Reading substitutions in a minibinder against an HNH nuclease domain

A histidine set between two glycines marks one loop of the binding site on this target, an HNH nuclease domain-containing protein from Bacillota. Around it lie small hydrophobic residues, tyrosines and several arginines.

Target sequence: MGAEVWKDIPGYEGRYQASTYGRIRSVDREITQIGRWGRPFTRKLKGRVLRPAATKKDPHLYVILGHGANGSTVHSLVARTFLGPPCEGEEVRHLDGDAANNRVENLAYGSRTDNILDVFRINRSWRKLSLQDMREIKHRLDAGETGASVARSFGVSATTISRVKLGRYRSCSII

Starting binder, a 64-residue helical miniprotein: MITEQQYKDYYSLALAYVKNFGYEEVLEIAVEQMQNEFGLSDEESKEAFREIYREALKKYEENQ

The predicted pose of the binder on its target:
Amino acid sequence: MGAEVWKDIPGYEGRYQASTYGRIRSVDREITQIGRWGRPFTRKLKGRVLRPAATKKDPHLYVILGHGANGSTVHSLVARTFLGPPCEGEEVRHLDGDAANNRVENLAYGSRTDNILDVFRINRSWRKLSLQDMREIKHRLDAGETGASVARSFGVSATTISRVKLGRYRSCSII
Amino acid sequence: MITEQQYKDYYSLALAYVKNFGYEEVLEIAVEQMQNEFGLSDEESKEAFREIYREALKKYEENQ
């Protein structure tokens, strides 16, 4: 098991982090508070790992970030932090089927149907390709480069290159 | 005695937990987050938050 790695959650930089073990923490930070007579003062807050909540009917783990925010699932925070934003229509899946296991290696994006297919894959850490990457891949294949050579160059499987060639690869929209 | 702003902040956090979970069992998790967000750990502050949480829960249950 690799060491636990912490990274800022997008949108919560300097306030909250997610870990590769599926934990959420607040970070050491300063806040400014206003005293009774309008005098500001600074309070230093110590970071702490949050205790997530769940319901009996929903096995997913949630945290509440901020003091007026809606709840966030732990899996969504971990996935956005380490895997980046989802493509439209994708949801986070738990590869072992345990909704409380939010270790990053247990999370992947996909539709419910894609869940079964992706479980049989060896390496879910295969690089996601951008639209620019897909265009370059098609260009190199049209120029006669082998699928194996292109796959090595882009750090993906030859199957992924074949899917790009056939128009069957899903890429996220460029922000 | 809590200020008007403290009441608003506590109520907002309590309501977030009530809307998502709706039951008493998560109260102490919510108290932990109140302490984390505001840095207040004295017993009076925690008790004020618990009262506000229970008020919000009661109103939520009445509207089901």

All structures and binding changes here come from computer modelling, and none was measured in the lab. Each design makes substitutions in the parent, meaning the best binder so far.

At the start, the binder's first helix lies against target Ile64, His67 and the loop from Ala53 to Thr55. Its second helix meets target Tyr16, Arg29, Arg48 and Arg51.

True or false: D9T/V26W/N36M would boost affinity for the target.

Prediction: false; affinity falls sharply, and the model cannot place the binder reliably. In the parent, binder Asp9 and Val26 only graze the target, while Asn36 on the second helix rests on target Arg48 and bonds through its backbone to Arg29. Losing the polar asparagine or adding a bulky tryptophan could be responsible, but their effects cannot be separated.

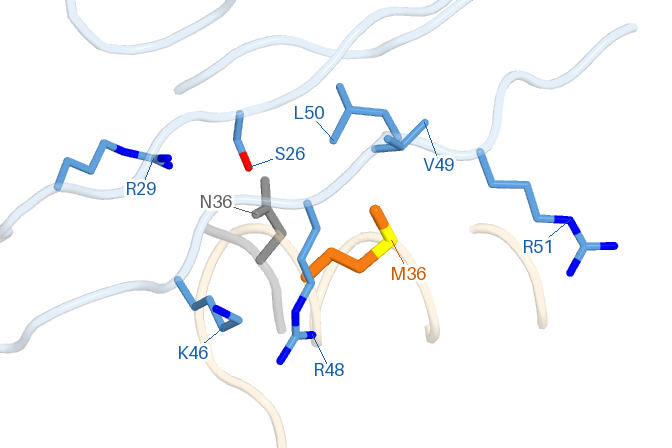
N36M near target Arg29 and Arg48, with the old side chain gray, the new one orange and target residues blue. Throughout, dashed lines are the polar contacts of just the one model drawn; the description keeps to bonds found in a majority of the models.

Briefly: what does S12N do to binding?

Prediction: it impairs it badly, leaving no dependable binding arrangement. Binder Ser12, on the first helix, lightly brushes target His67 and Gly68. There may be little room for a larger side chain beside this loop.

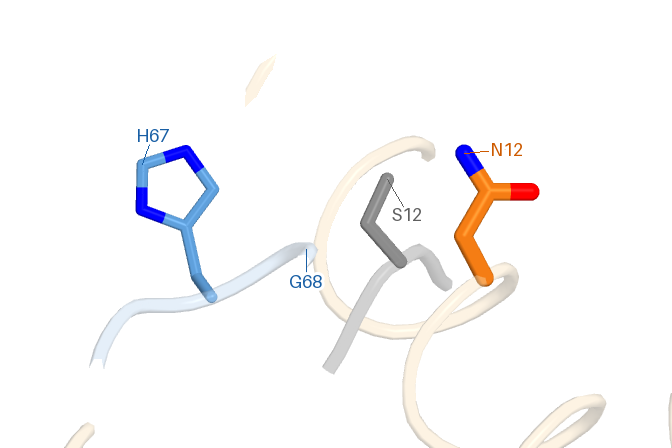
S12N laid onto the parent's pose, beside target His67 and Gly68.

Consider Q5E. Does it raise, lower or preserve binding?

Prediction: it lowers it greatly, and the complex becomes uncertain. Binder Gln5, early in the first helix, has no lasting contact with the target, so the contacts do not explain this result.

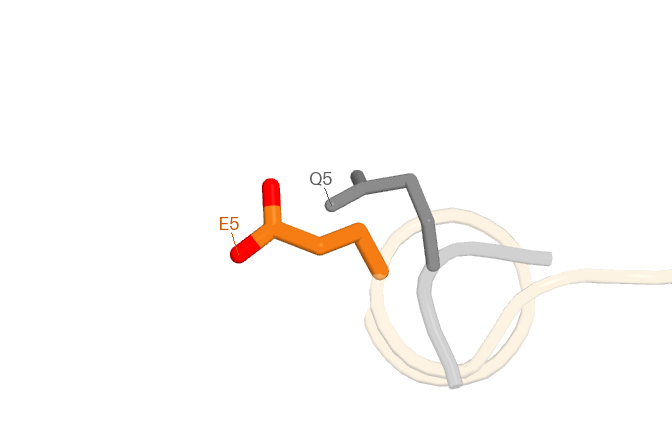
Q5E laid onto the parent's pose, with no target residue close enough to draw.

Relative to the parent, would D9R raise or lower binding?

Prediction: lower it, most likely by a lot, with no trustworthy placement. Binder Asp9 sits at the edge of target His67. A long, positive arginine may suit this already basic site poorly, though so faint a contact is thin evidence.

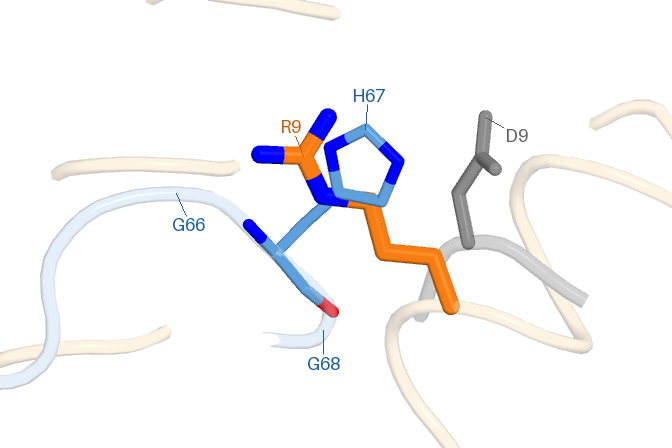
D9R laid onto the parent's pose, near target Gly66, His67 and Gly68.

Does Q33N enhance binding?

Prediction: no, it reduces binding steeply. Binder Gln33 reaches from the second helix to hydrogen-bond with target Tyr16 and the backbone of Ile64. Asparagine makes neither bond and just skims target Leu50, and the binder shifts. The amide is the same but sits one carbon closer to the helix, which suggests that reach matters here.

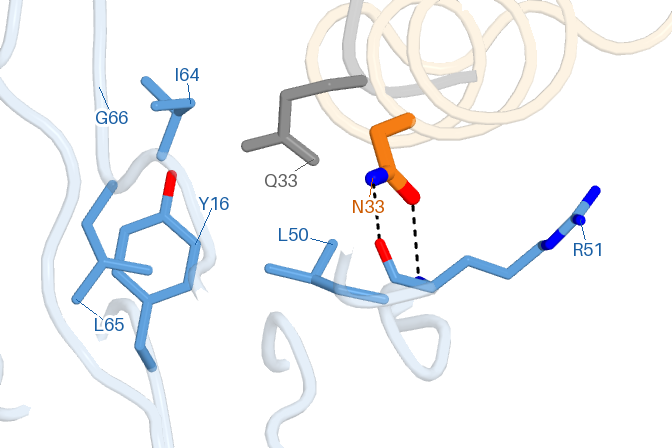
Q33N among target Tyr16, Leu50 and Ile64.

What is the expected affinity change for N20L/S41D/K59E?

Prediction: an increase. On the first helix, binder Asn20 touches only target Ile64, whereas Leu20 also covers Thr55 and Tyr62, a largely nonpolar patch that should suit leucine. In a binder loop, Asp41 forms a salt bridge with target Arg48 where serine had no steady partner. Position 59, on the third helix, stays clear of the target, and binder Asn36 gains a hydrogen bond to target Tyr16. No single substitution can take the credit, and all three pass into the new parent.

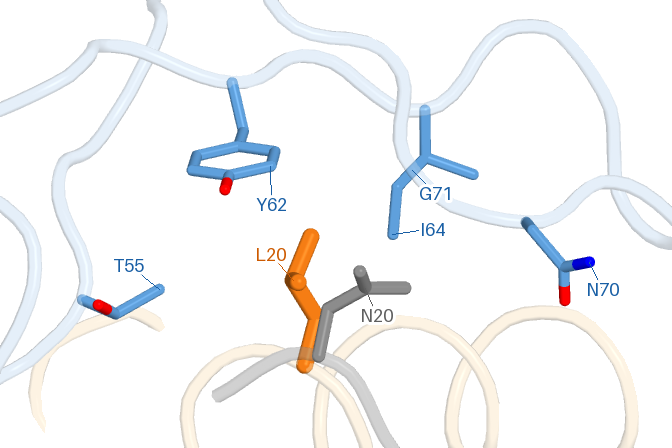
N20L against target Thr55, Tyr62 and Ile64.

True or false: V26F would strengthen binding.

Prediction: false; affinity goes down. Binder Val26, in the loop between the first two helices, hardly reaches target Ala53, and phenylalanine settles against it. The added contact does not pay, perhaps because the ring is awkward to accommodate in this turn.

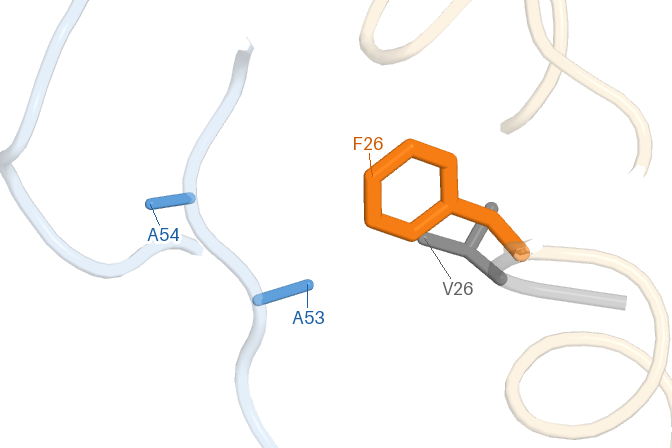
V26F beside target Ala53 and Ala54.

Briefly: how does Y17H/E28Y/F38Y affect binding?

Prediction: it impairs it. Binder His17 keeps the tyrosine's contact with target Ile64, and Tyr28 leans on target Arg51, which Glu28 only brushed. Binder Tyr38 gives up the phenylalanine's packing on target His67, while its backbone bonds to the target's Gln33. Binder Asn36 trades its bond to target Tyr16 for one to Arg48. Lost packing on the histidine is one plausible cost among several.

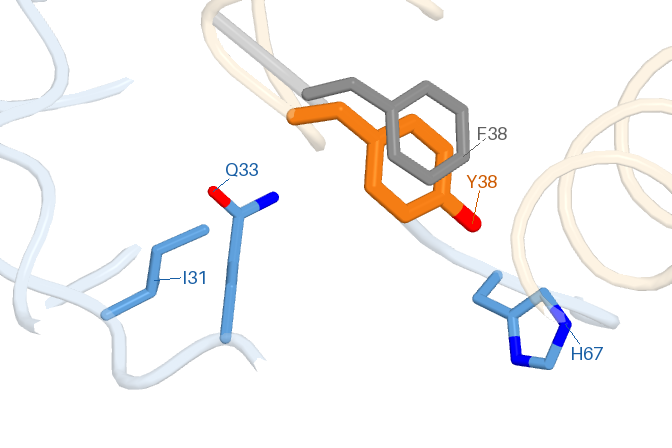
F38Y near target Ile31, Gln33 and His67.

Consider F21H/Y23W/Q33R. Does binding rise, fall or hold?

Prediction: it falls a long way, and no convincing complex emerges. In the parent, binder Phe21 covers target Ala53, Ala54, Thr55 and Tyr62, while Tyr23 bonds to the backbone of target Ala54 and rests on Lys56. Binder Gln33 supplies its paired hydrogen bonds. Arginine is probably a poor stand-in for that amide, but any of the three changes could contribute.

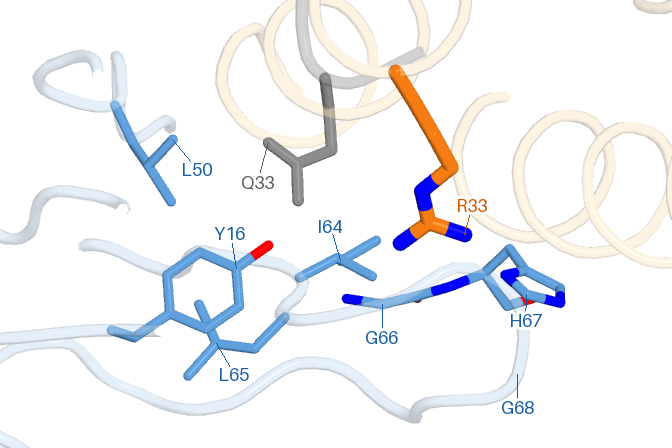
Q33R laid onto the parent's pose, near target Tyr16 and Ile64.

Would L20Y/E32A/D41E be expected to raise or lower binding?

Prediction: lower it, and substantially. Binder Tyr20 keeps target Tyr62 but leaves Thr55 and Ile64 for Asn70 and Gly71, bonding to the glycine's backbone. Ala32 cannot make the salt bridge that binder Glu32 has with target Arg51, although Glu41 preserves the one to Arg48. Binder Gly39 gains a backbone bond to target Arg43, and binder Asp9 loses its packing on His67. The new bonds apparently do not make up for the lost packing and charge pair.

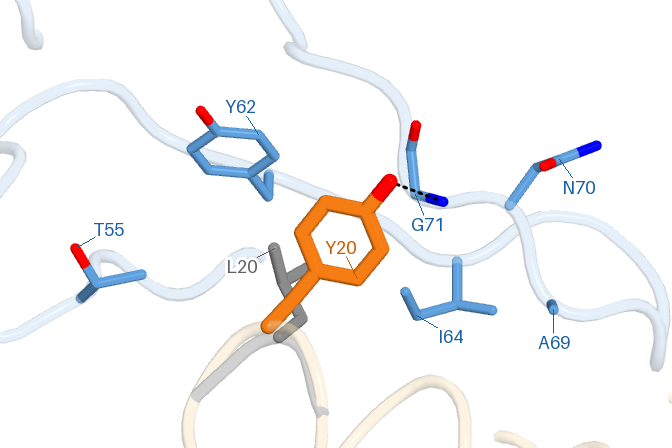
L20Y among target Tyr62, Ile64, Asn70 and Gly71.

Does E32D/Q35W/F38I improve binding?

Prediction: no, it weakens it. On the second helix, binder Asp32 still pairs with target Arg51, and Trp35 lies across target Lys46 and Arg48, where glutamine had only a glancing touch. Binder Ile38 stays on target His67 and adds a backbone bond to the target's Gln33. Further polar contacts appear, including a salt bridge from binder Glu37 to target Arg15. The contacts look richer and leave the decline unexplained.

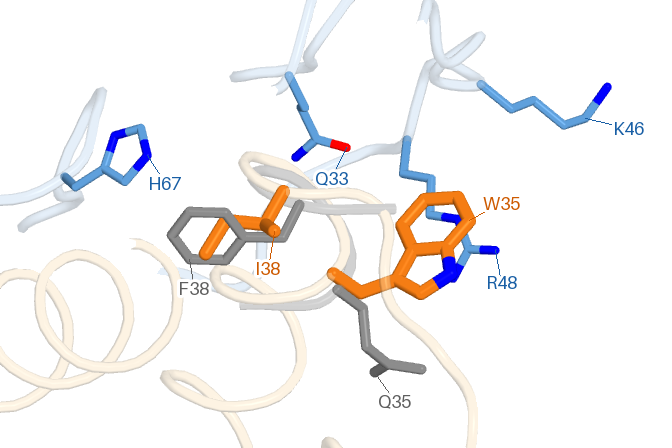
F38I and Q35W with target Gln33, Lys46, Arg48 and His67.

What affinity change is expected for L13I/Y17I/E28I?

Prediction: a large decrease, with the binder's position unresolved. In the parent, binder Leu13 and Tyr17 sit on target His67 and Ile64, and Glu28 grazes target Arg51. Isoleucine branches next to the backbone, so three of them may disturb both the helices and their fit.

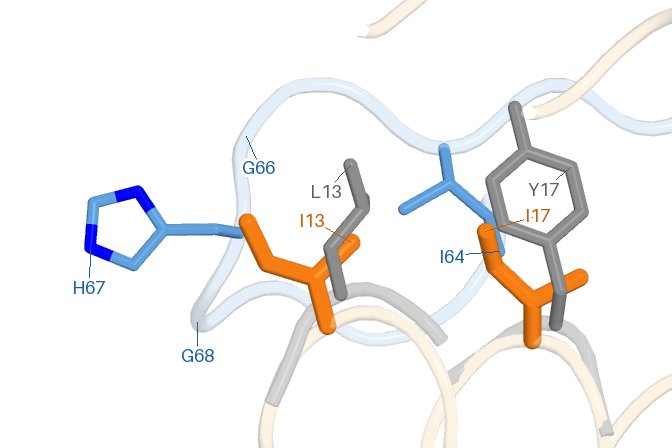
L13I and Y17I laid onto the parent's pose, near target Ile64 and His67.

True or false: F21V would boost affinity.

Prediction: false; affinity drops. At the end of the first helix, binder Phe21 spans target Ala53, Ala54, Thr55 and Tyr62. Valine reaches only Thr55, and binder Leu20 loses its own contact with that threonine. This patch seems to need a broad hydrophobic side chain.

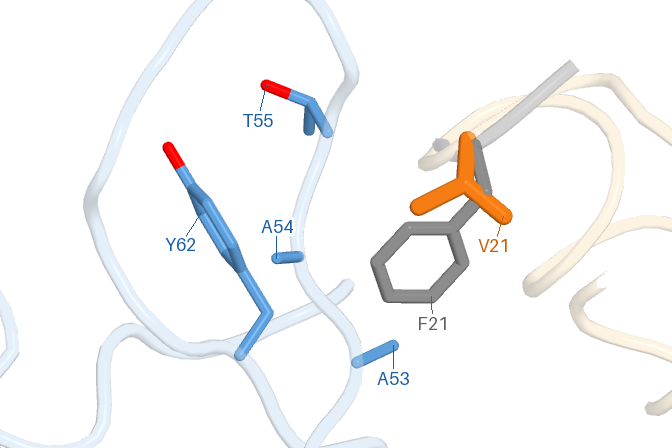
F21V facing target Ala53, Ala54, Thr55 and Tyr62.

Briefly: what does Q35E mean for binding?

Prediction: essentially no effect, so the parent stays. Binder Glu35 turns a faint contact with target Arg48 into a salt bridge, but binder Asp41 loses its bridge to the same arginine. One acid appears simply to replace the other. Binder Tyr23 also picks up target Thr55, without evident benefit.

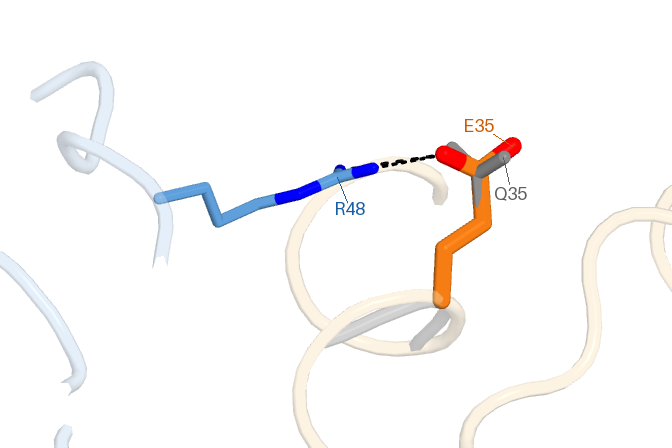
Q35E beside target Arg48.

Consider Y23D. Does it raise, lower or preserve binding?

Prediction: it raises it, and this design becomes the parent. In the loop after the first helix, binder Tyr23 bonds to the backbone of target Ala54 and lies against Lys56. Aspartate gives up that bond and only brushes the lysine, while binder Phe21 loses target Tyr62. Fewer contacts do not explain a gain. An acid near the lysine may help, or aspartate may suit the turn, but no salt bridge is seen.

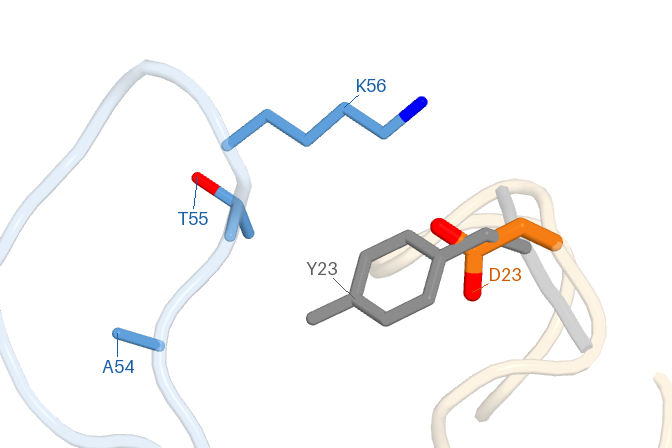
Y23D near target Ala54, Thr55 and Lys56.

Relative to the parent, would D9N/Y17H/E32D raise or lower binding?

Prediction: lower it, most likely. Each binder position keeps its target partner: Asn9 has His67, His17 has Ile64 and Asp32 has Arg51. Binder Ser12 even gains packing on target His67, and Glu37 a salt bridge to target Arg29. The contacts offer no clear cause. Y17H and E32D each appear in an earlier weakened design, but neither is tested alone.

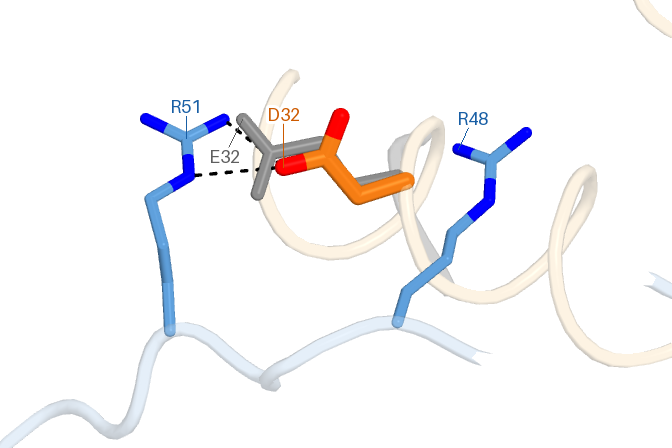
E32D near target Arg48 and Arg51.

Does D9Q/F21H/E32P enhance binding?

Prediction: no, it reduces it severely, and the model finds no reliable fit. The parent's Asp9 lies on target His67, its Phe21 covers target Ala53 to Thr55, and its Glu32 pairs with target Arg51. Proline removes that charge and tends to break helices, while histidine makes position 21 more polar. Both are plausible causes.

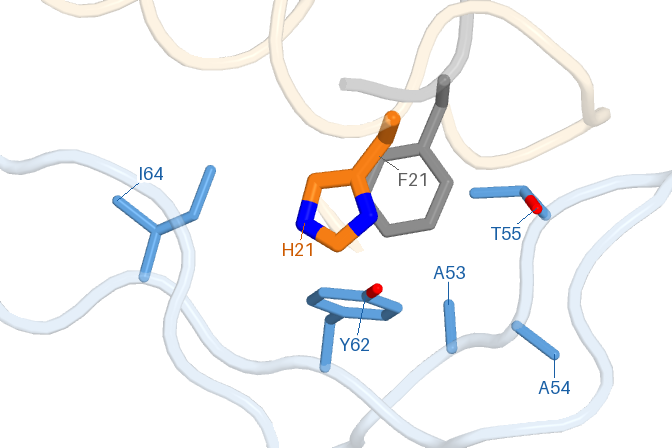
F21H laid onto the parent's pose, near target Ala53, Ala54 and Thr55.

The best design overall carries N20L/Y23D/S41D/K59E. It is predicted to bind far better than the start, with a confidently modelled interface.

Final binder: MITEQQYKDYYSLALAYVKLFGDEEVLEIAVEQMQNEFGLDDEESKEAFREIYREALKEYEENQ

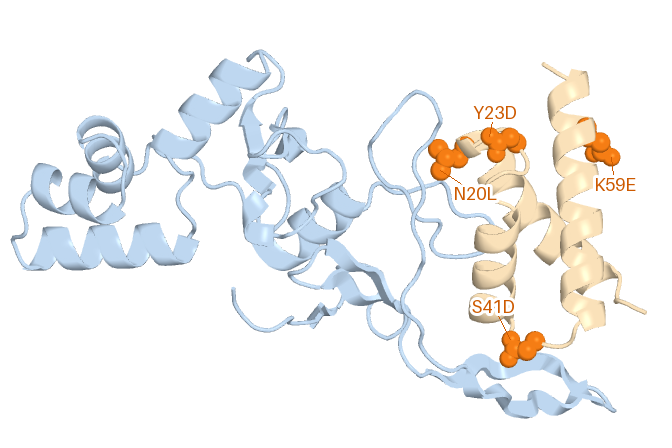
The whole final complex, with the target pale blue, the binder pale orange and the side chains that differ from the start as orange spheres.

For this target, the predictions favor a largely hydrophobic face on the binder's first helix. Leu13 meets target His67, Ala16 and Tyr17 meet Ile64, and Leu20 and a broad Phe21 cover Tyr62 and the stretch from Ala53 to Thr55. Beside the target's histidine loop, they favor keeping binder Asp9 and a small Ser12, which bonds to the backbone of target Gly68 in the final model.

On the second helix, they favor precisely placed polar groups. Binder Gln33 needs its full reach to target Tyr16 and the Ile64 backbone, Asn36 and Glu37 also bond to that tyrosine, and Glu32 pairs with target Arg51. Binder Ile29 packs against that arginine, and Phe38 against target His67. Apart from Ser12, Phe21, Gln33 and Asp9, support for these interface residues comes from modelled contacts and combined substitutions.

In the binder's loops, aspartate is preferred over tyrosine at 23. Asp41 arrives only in a group, and its salt bridge to target Arg48 is not a steady feature of the final model. The predictions argue against shortening residue 33, shrinking 21, enlarging 12 or 26, and placing arginine at 9 or glutamate at 5. A second acid for target Arg48 brings no predicted gain, and extra contacts alone are a poor guide to a better design.